Biochemist: What is the target, and where does the binder sit? I have these sequences.

Target: MTYTTEIIIDRPREEIIKVFEDSSLLPHWQRGLKRSRVISGKEGEVGSKRKLYISIEGQSIKMTETIIKKNLPEEWHGNYTAKGMESIQKNYFEAIEDHKTKWTSYSEFKFSGFMKLISKLLPDIFKKRSVLVQQDFKAFIEEGKSVKTN

Starting 65-residue minibinder: GLTVPEFVEALQNPADNPAAMVFLREKYAEMRKAEGEDDDDEEENSDENVLAALAMTRYLLDGLV

This is the structural model for those sequences.
Amino acid sequence: MTYTTEIIIDRPREEIIKVFEDSSLLPHWQRGLKRSRVISGKEGEVGSKRKLYISIEGQSIKMTETIIKKNLPEEWHGNYTAKGMESIQKNYFEAIEDHKTKWTSYSEFKFSGFMKLISKLLPDIFKKRSVLVQQDFKAFIEEGKSVKTN
Amino acid sequence: GLTVPEFVEALQNPADNPAAMVFLREKYAEMRKAEGEDDDDEEENSDENVLAALAMTRYLLDGLV
Repeated sequence: MTYTTEIIIDRPREEIIKVFEDSSLLPHWQRGLKRSRVISGKEGEVGSKRKLYISIEGQSIKMTETIIKKNLPEEWHGNYTAKGMESIQKNYFEAIEDHKTKWTSYSEFKFSGFMKLISKLLPDIFKKRSVLVQQDFKAFIEEGKSVKTN
Repeated sequence: GLTVPEFVEALQNPADNPAAMVFLREKYAEMRKAEGEDDDDEEENSDENVLAALAMTRYLLDGLV
């Protein structure tokens, strides 16, 4: 399954990249993210892996993120794995004016096991990808609004 | 009675609908048996795994970049 989402952020691209790369800021724009931990390689480098610890809807979810390509400020690509799921997320950042940046996210998901069964039983959930994470990032960088929970 | 569309919607939130949870738990157990897994821990794992899979699905579609 593949998806494309985009958002325009009223900030210079360089400011967006500083926030995007700052692991201490992730809980402010990624809902349910409790912490992350580098498990392989050097943090922020291509090939490095970190584990994401997510609590959402009363459930604990763990994912492994691998940085697979990085050519900032233009692009940042990650591979994500969890039980029954593998995903590639491709992020592109285009300066469209001095204080406006377009962030495009291309997403591919591969499901196996029970996750694949859910995709067949509940296809309407999978019809549309939300821009919620991009909206949360925009609200954080432009207005200081945070989704972090204590 | 739920209509078919109402039951499909209830499958998205099975913690609030016992019939939806039973349906998804049975599908989870069927999938494990088809993969050759032992089914003796059904109660301990099934409901938590169903709910975690749905929460992860929504997180992936709302929040993964």

Structural biologist: It is a Flavobacteriaceae protein of the polyketide cyclase / dehydrase and lipid transport family. The site combines helical target residues, including F114, L117, I118, L122 and I125, with strand residues such as I54, I56, I61 and M63. Target R31, E57 and R129 add charge to this largely hydrophobic surface. All the structures and binding outcomes here are computed, with no measurements behind them.

Biochemist: Each variant is made from the best design so far, the parent. What do Q12E and L60P do to the starting binder?

Structural biologist: Predicted binding is about the same, so the parent stays. Binder position 12 lets go of target L122 and I125. In a shifted pose, P60 in helix 3 meets target I125, whereas leucine lay against target M63, M85, F109 and F111. The contacts don't explain why these losses cost so little.

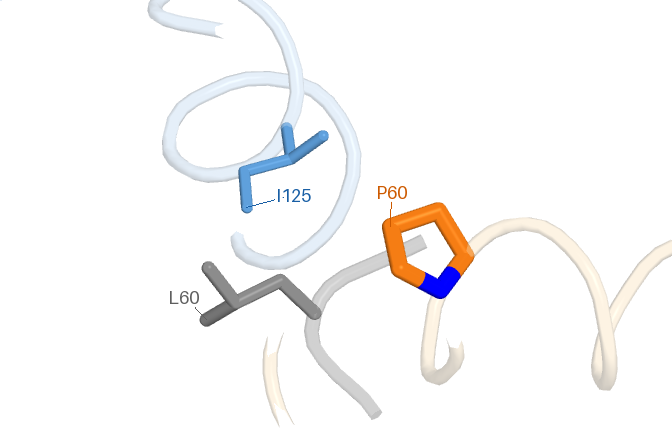
L60P beside target I125, with the old binder overlaid on the new pose, the old side chain gray, the new one orange and the target blue. These views use one predicted model apiece and draw its polar contacts as dashes; only those that persist from model to model count as bonds in the text.

Biochemist: What about K27Y with Y59Q?

Structural biologist: Predicted binding is weaker. Y27 in helix 2 keeps target L117 and adds L121. In helix 3, Q59 keeps target I54, trades M63 for I56 and I61, and makes a backbone hydrogen bond to target R129. The pose shifts, taking binder L11 and Q12 off target L122. Replacing an aromatic ring with an amide among hydrophobic strands may contribute.

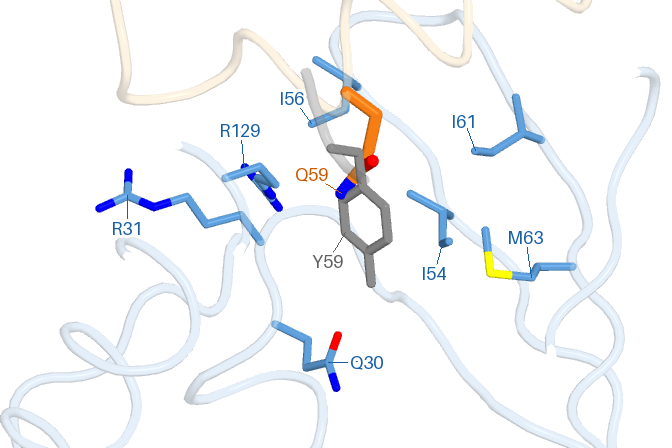
Y59Q among target I54, I56, I61, M63 and R129.

Biochemist: And N17W with M31Q?

Structural biologist: Predicted affinity increases, and this variant becomes the parent. Both mutations lie in helix 2. N17 had no steady partner, while tryptophan reaches target I56 and E57; position 31 moves from target G113 to L117. The large ring plausibly buries extra surface, though neither mutation is tested alone.

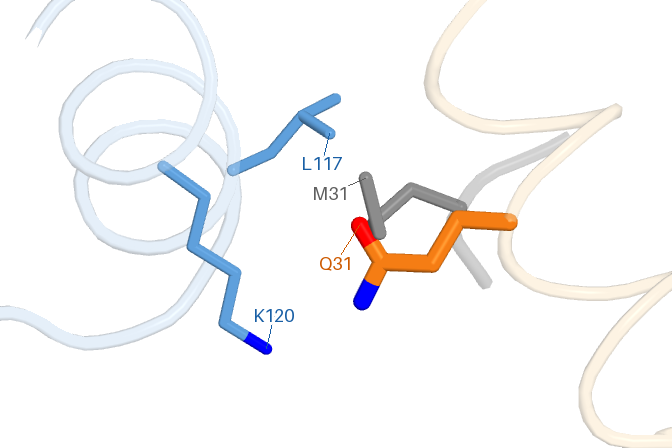
M31Q near target L117 and K120, with the old binder overlaid on the new pose.

Biochemist: From that parent, how do W17H and D62Y fare?

Structural biologist: The modelled interface deteriorates sharply. The smaller histidine loses tryptophan's hold on target I56 and E57. In the binder's tail loop, D62 touched target L132 and shared a backbone hydrogen bond with V133. As the pose shifts, Y62 instead meets target R31 and I56, with a backbone bond to R129. Either mutation could be responsible.

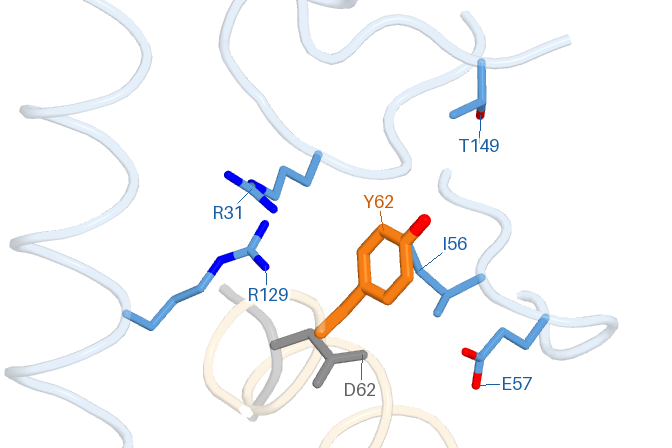
D62Y near target R31, I56 and R129, with the old binder superimposed on the new pose.

Biochemist: What happens with N45V and Y59F?

Structural biologist: Predicted affinity is essentially unchanged. Binder loop position 45 only grazes target F114 either way. F59 loses tyrosine's hydrogen bond to target Q30 but still rests on I54, I56 and M63, suggesting that the ring matters more than the hydroxyl.

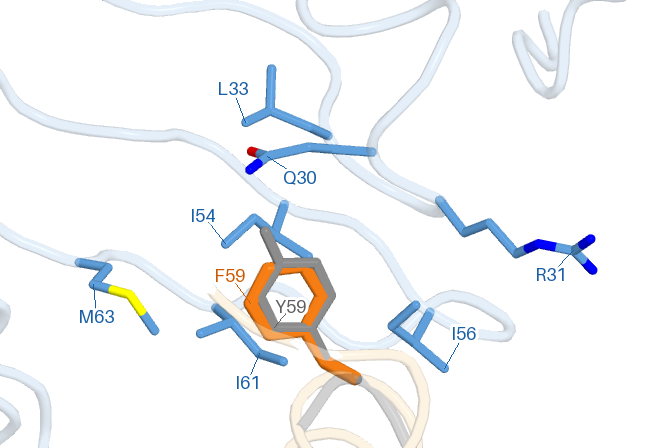
Y59F beside target Q30, I54, I56 and M63.

Biochemist: How about Q31E and L64F?

Structural biologist: The pair is predicted to diminish binding. E31 keeps target L117 and adds a salt bridge to K120. In the tail, F64 adds target M63 to leucine's partners Y80, Q89 and F109. However, binder D62 loses target L132, and binder V65 loses target N91 and V133, so rearrangement of the tail may outweigh the gains.

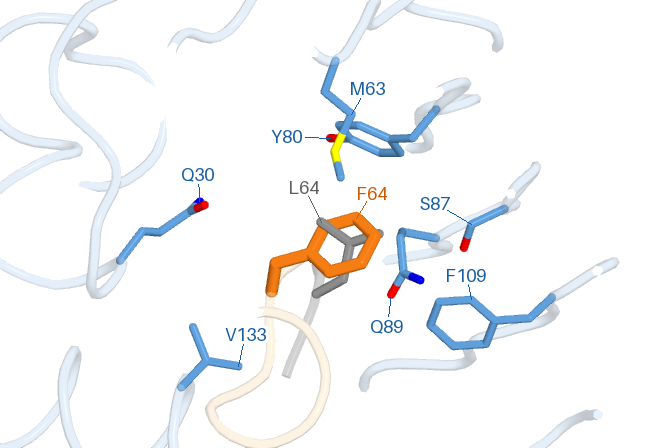
L64F among target M63, Y80, Q89 and F109.

Biochemist: And Y59I together with D62P?

Structural biologist: Predicted binding is far weaker. I59 keeps target I54 and I56, swaps M63 for I61 and loses the Q30 hydrogen bond. P62 gives up target L132 and V133, and the pose moves. Proline restricts the backbone and lacks an amide hydrogen, which may compound the loss of the ring.

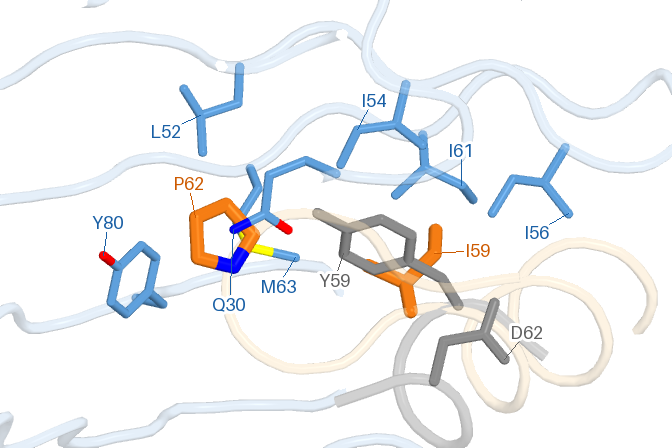
Y59I and D62P with target Q30, I54, I56, I61 and M63.

Biochemist: What do V8L and E44Y do?

Structural biologist: The variant is level with the parent by the score. L8 in helix 1 touches target L122 and I125, as valine did. Loop residue Y44 keeps target F114 and adds G113, while binder F7 leaves target L122. The larger side chains seem to cover much the same ground.

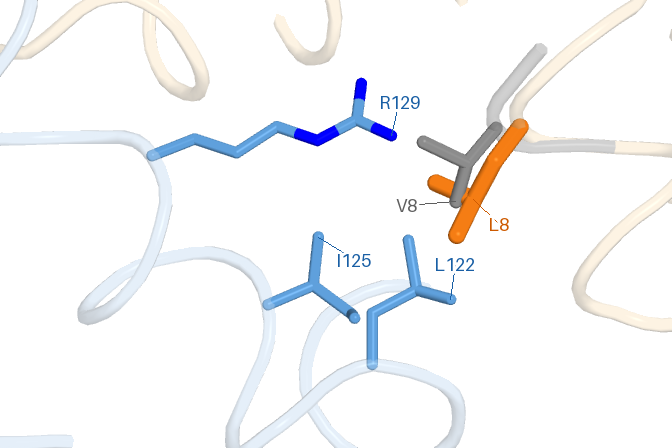
V8L near target L122, I125 and R129.

Biochemist: And F7Y with A53E?

Structural biologist: Predicted binding hardly moves. Position 7 in helix 1 leaves target L122 and only brushes I118. E53 in helix 3 keeps target F114 and reaches M115, perhaps through its methylene groups, which could offset that loss.

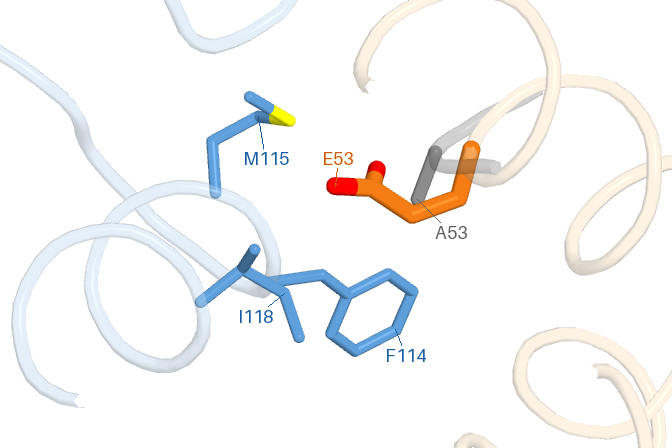
A53E beside target F114, M115 and I118.

Biochemist: What comes of V8I and T57V?

Structural biologist: Predicted affinity stays about level. I8 retains target L122 and I125. In helix 3, valine replaces threonine's hydroxyl with a methyl and touches target M115 as well as I118. That suits a hydrophobic patch, but binder L24 loses target I118 and binder Y28 loses target L117, possibly cancelling any benefit.

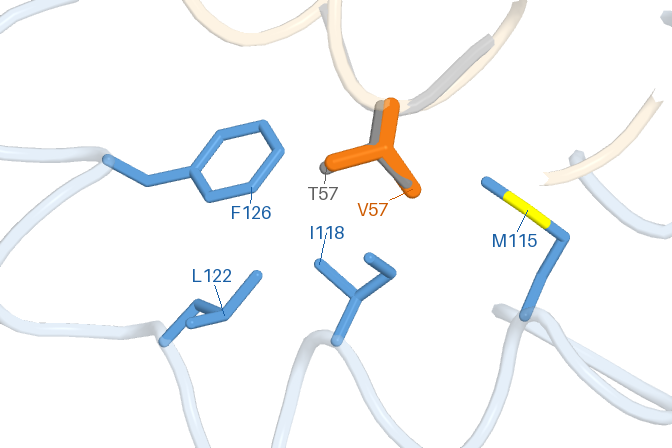
T57V among target M115, I118, L122 and F126.

Biochemist: What if F7Y is paired with L51N?

Structural biologist: That variant is inferior by the score. Y7 touches target I118 and L122, but N51 in helix 3 loses leucine's contact with target Q59, and the pose shifts. Since F7Y is tolerated alongside A53E, the polar replacement at 51 is the likelier cause, though it isn't isolated.

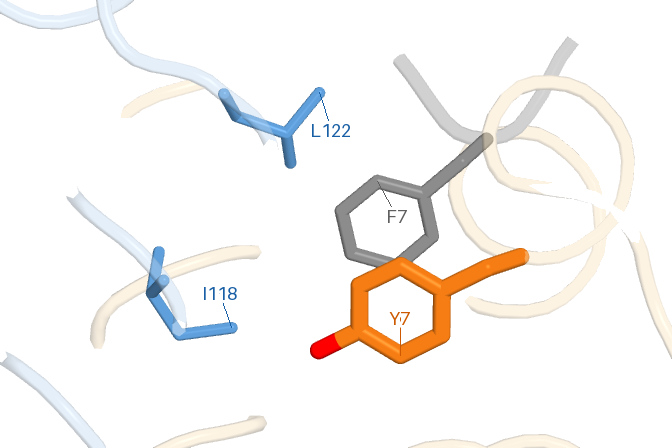
F7Y beside target I118 and L122.

Biochemist: How do N45I and M56L compare with the parent?

Structural biologist: Predicted binding is comparable. I45 still just skims target F114. L56 in helix 3 keeps target I61 and M115 but loses M63, so a shorter hydrophobic side chain appears adequate.

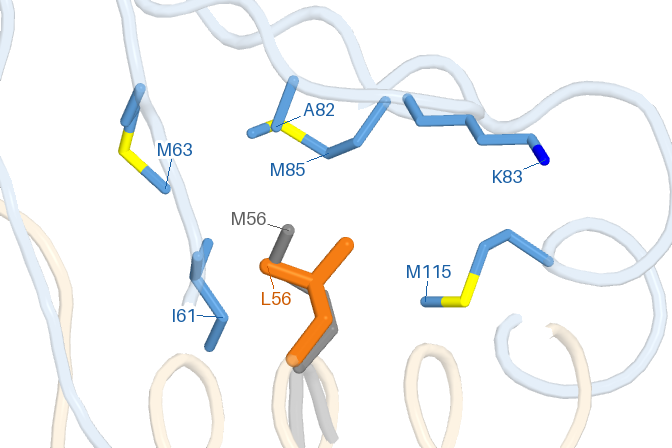
M56L among target I61, M63 and M115.

Biochemist: And P14N with V65T?

Structural biologist: There is little change in predicted affinity. Position 14 in helix 2 loosens its contact with target E57. In a shifted pose, terminal T65 loses valine's packing against target W29, W103 and V133, plus backbone hydrogen bonds to Y80 and N91. Those terminal contacts may be dispensable.

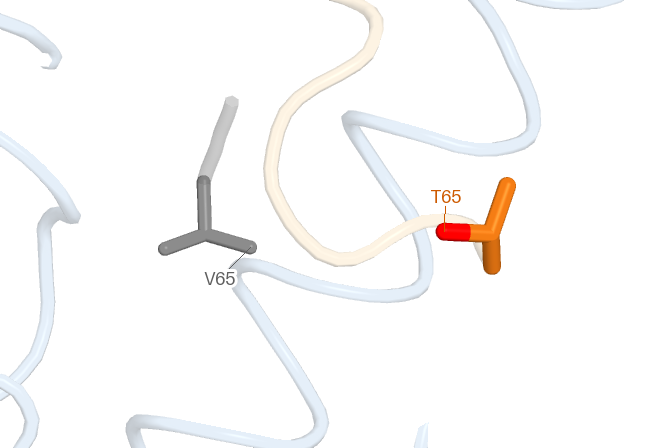
V65T with the old binder overlaid on the new pose and no target residue close enough to draw.

Biochemist: What about Q12D and G63H?

Structural biologist: Predicted affinity decreases steeply. D12 forms a salt bridge with target R129, which glutamine only grazed. H63 meets target Q30, whereas glycine lightly touched S130 and V133. Nearby, binder Y59 loses its hydrogen bond to target Q30, and binder D62 its backbone bond to target V133. The tail may need glycine's small size or flexibility.

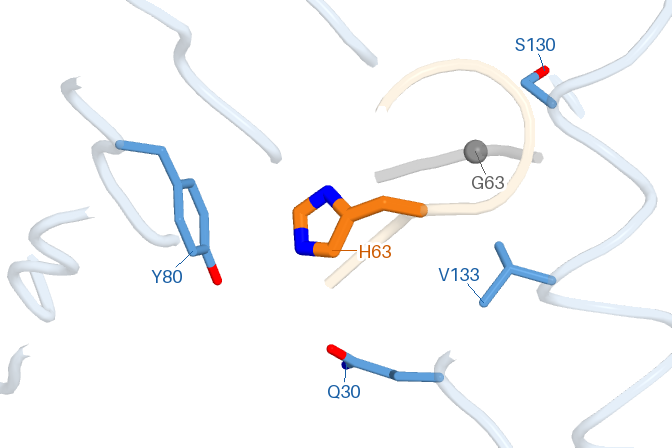
G63H near target Q30, Y80, S130 and V133.

Biochemist: What is the effect of F7I and E44R?

Structural biologist: The modelled interface deteriorates. I7 keeps target L122, but R44 loses glutamate's contact with target F114. A positive charge may be unwelcome near target K116 and K120, although losing the ring at binder position 7 could also matter.

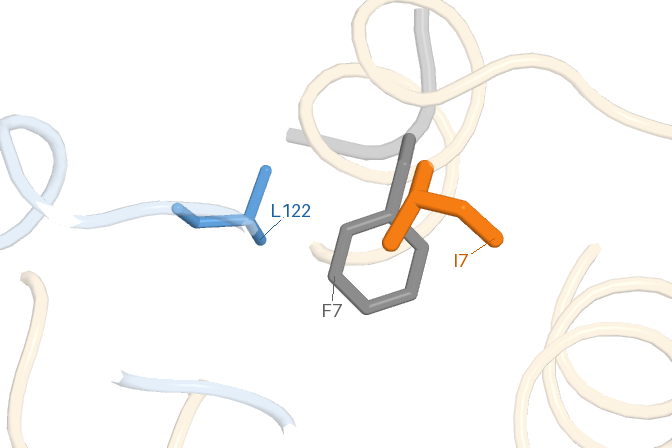
F7I beside target L122.

Biochemist: And R58P with G63L?

Structural biologist: These are predicted to diminish binding greatly. R58 lay against target I56 and formed a salt bridge with E57; proline merely brushes I56. L63 has no steady partner, and the pose shifts. Proline may distort helix 3, and replacing glycine may again hinder the tail.

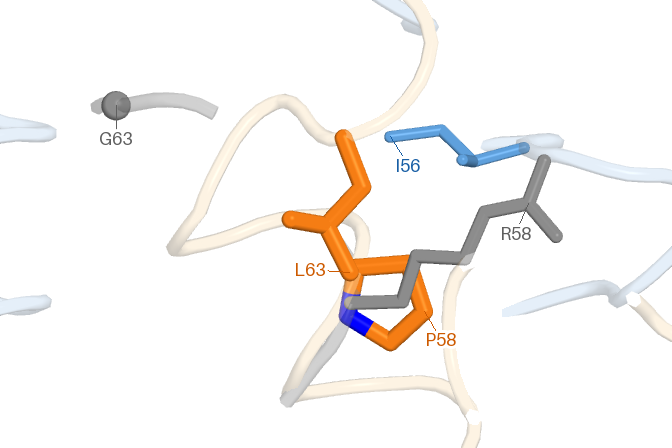
G63L and R58P with target I56, the old binder overlaid on the new pose.

Biochemist: How do Q31M and D62I fare?

Structural biologist: Predicted binding is stronger, making this the new parent. The restored M31 keeps target L117 and adds K116 and K120, probably along their aliphatic stems. In a shifted pose, I62 trades target L132 and the V133 backbone bond for R31 and I56. Tyrosine reaches those same residues in the much poorer W17H variant, so these contacts alone don't explain the gain.

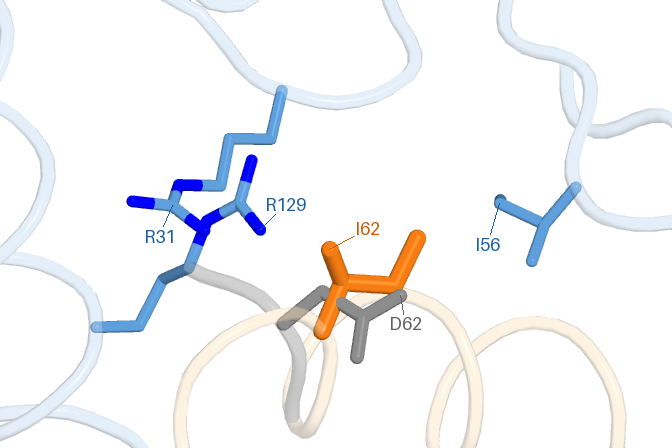
D62I near target R31, I56 and R129, with the old binder superimposed on the new pose.

Biochemist: On that parent, what do F7V and L64D do?

Structural biologist: Predicted affinity decreases. The smaller V7 loses phenylalanine's contact with target I118. L64 in this parent rests on target I125, K128 and L132, while aspartate scarcely reaches K128. Both mutations remove hydrophobic packing, a likely reason for the decline.

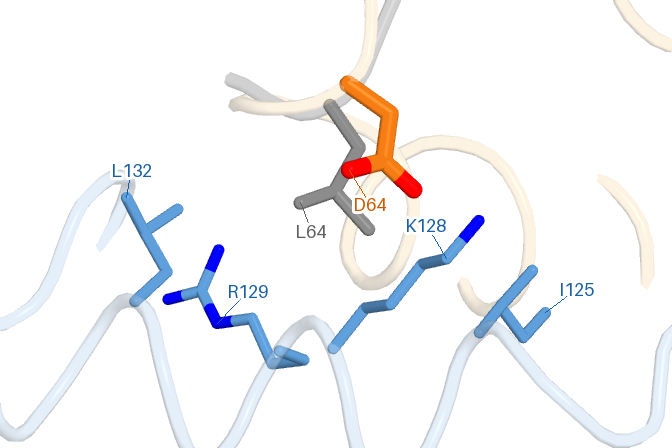
L64D near target I125, K128, R129 and L132.

Biochemist: Which design is best overall?

Structural biologist: The one carrying N17W and D62I, with position 31 back to methionine. It is far superior to the start by the score, and its interface is predicted with confidence.

Final sequence: GLTVPEFVEALQNPADWPAAMVFLREKYAEMRKAEGEDDDDEEENSDENVLAALAMTRYLLIGLV

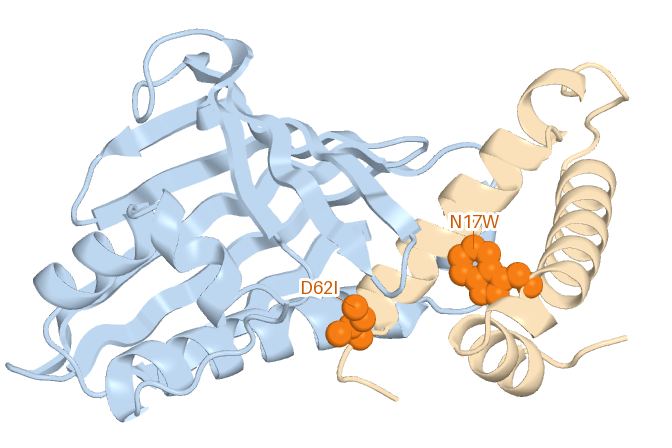
The final complex, with the target pale blue, the binder pale orange, and the side chains from N17W and D62I as orange spheres.

Biochemist: So what does this target want from a binder?

Structural biologist: The predictions favor broad hydrophobic coverage. Binder F7, L24, Y28 and M31 cover the target's helical patch around F114, L117 and I118, while binder L60, L61 and L64 gather on target I125. Toward the target's strands, they favor tryptophan at binder position 17, a hydrophobic residue at 56, an aromatic ring at 59 and isoleucine at 62. Complementary charges accompany this packing: binder R58 pairs with target E57, and binder E35 with target K116 and K120.

Binder positions 8, 45, 56 and 57 tolerate the hydrophobic swaps tried. The predictions argue against bulk at 63, proline at 58 or 62, aspartate at 64, arginine at 44, and removing the rings at 7 or 59. Because the mutations come in pairs and the pose often moves, each preference remains an inference.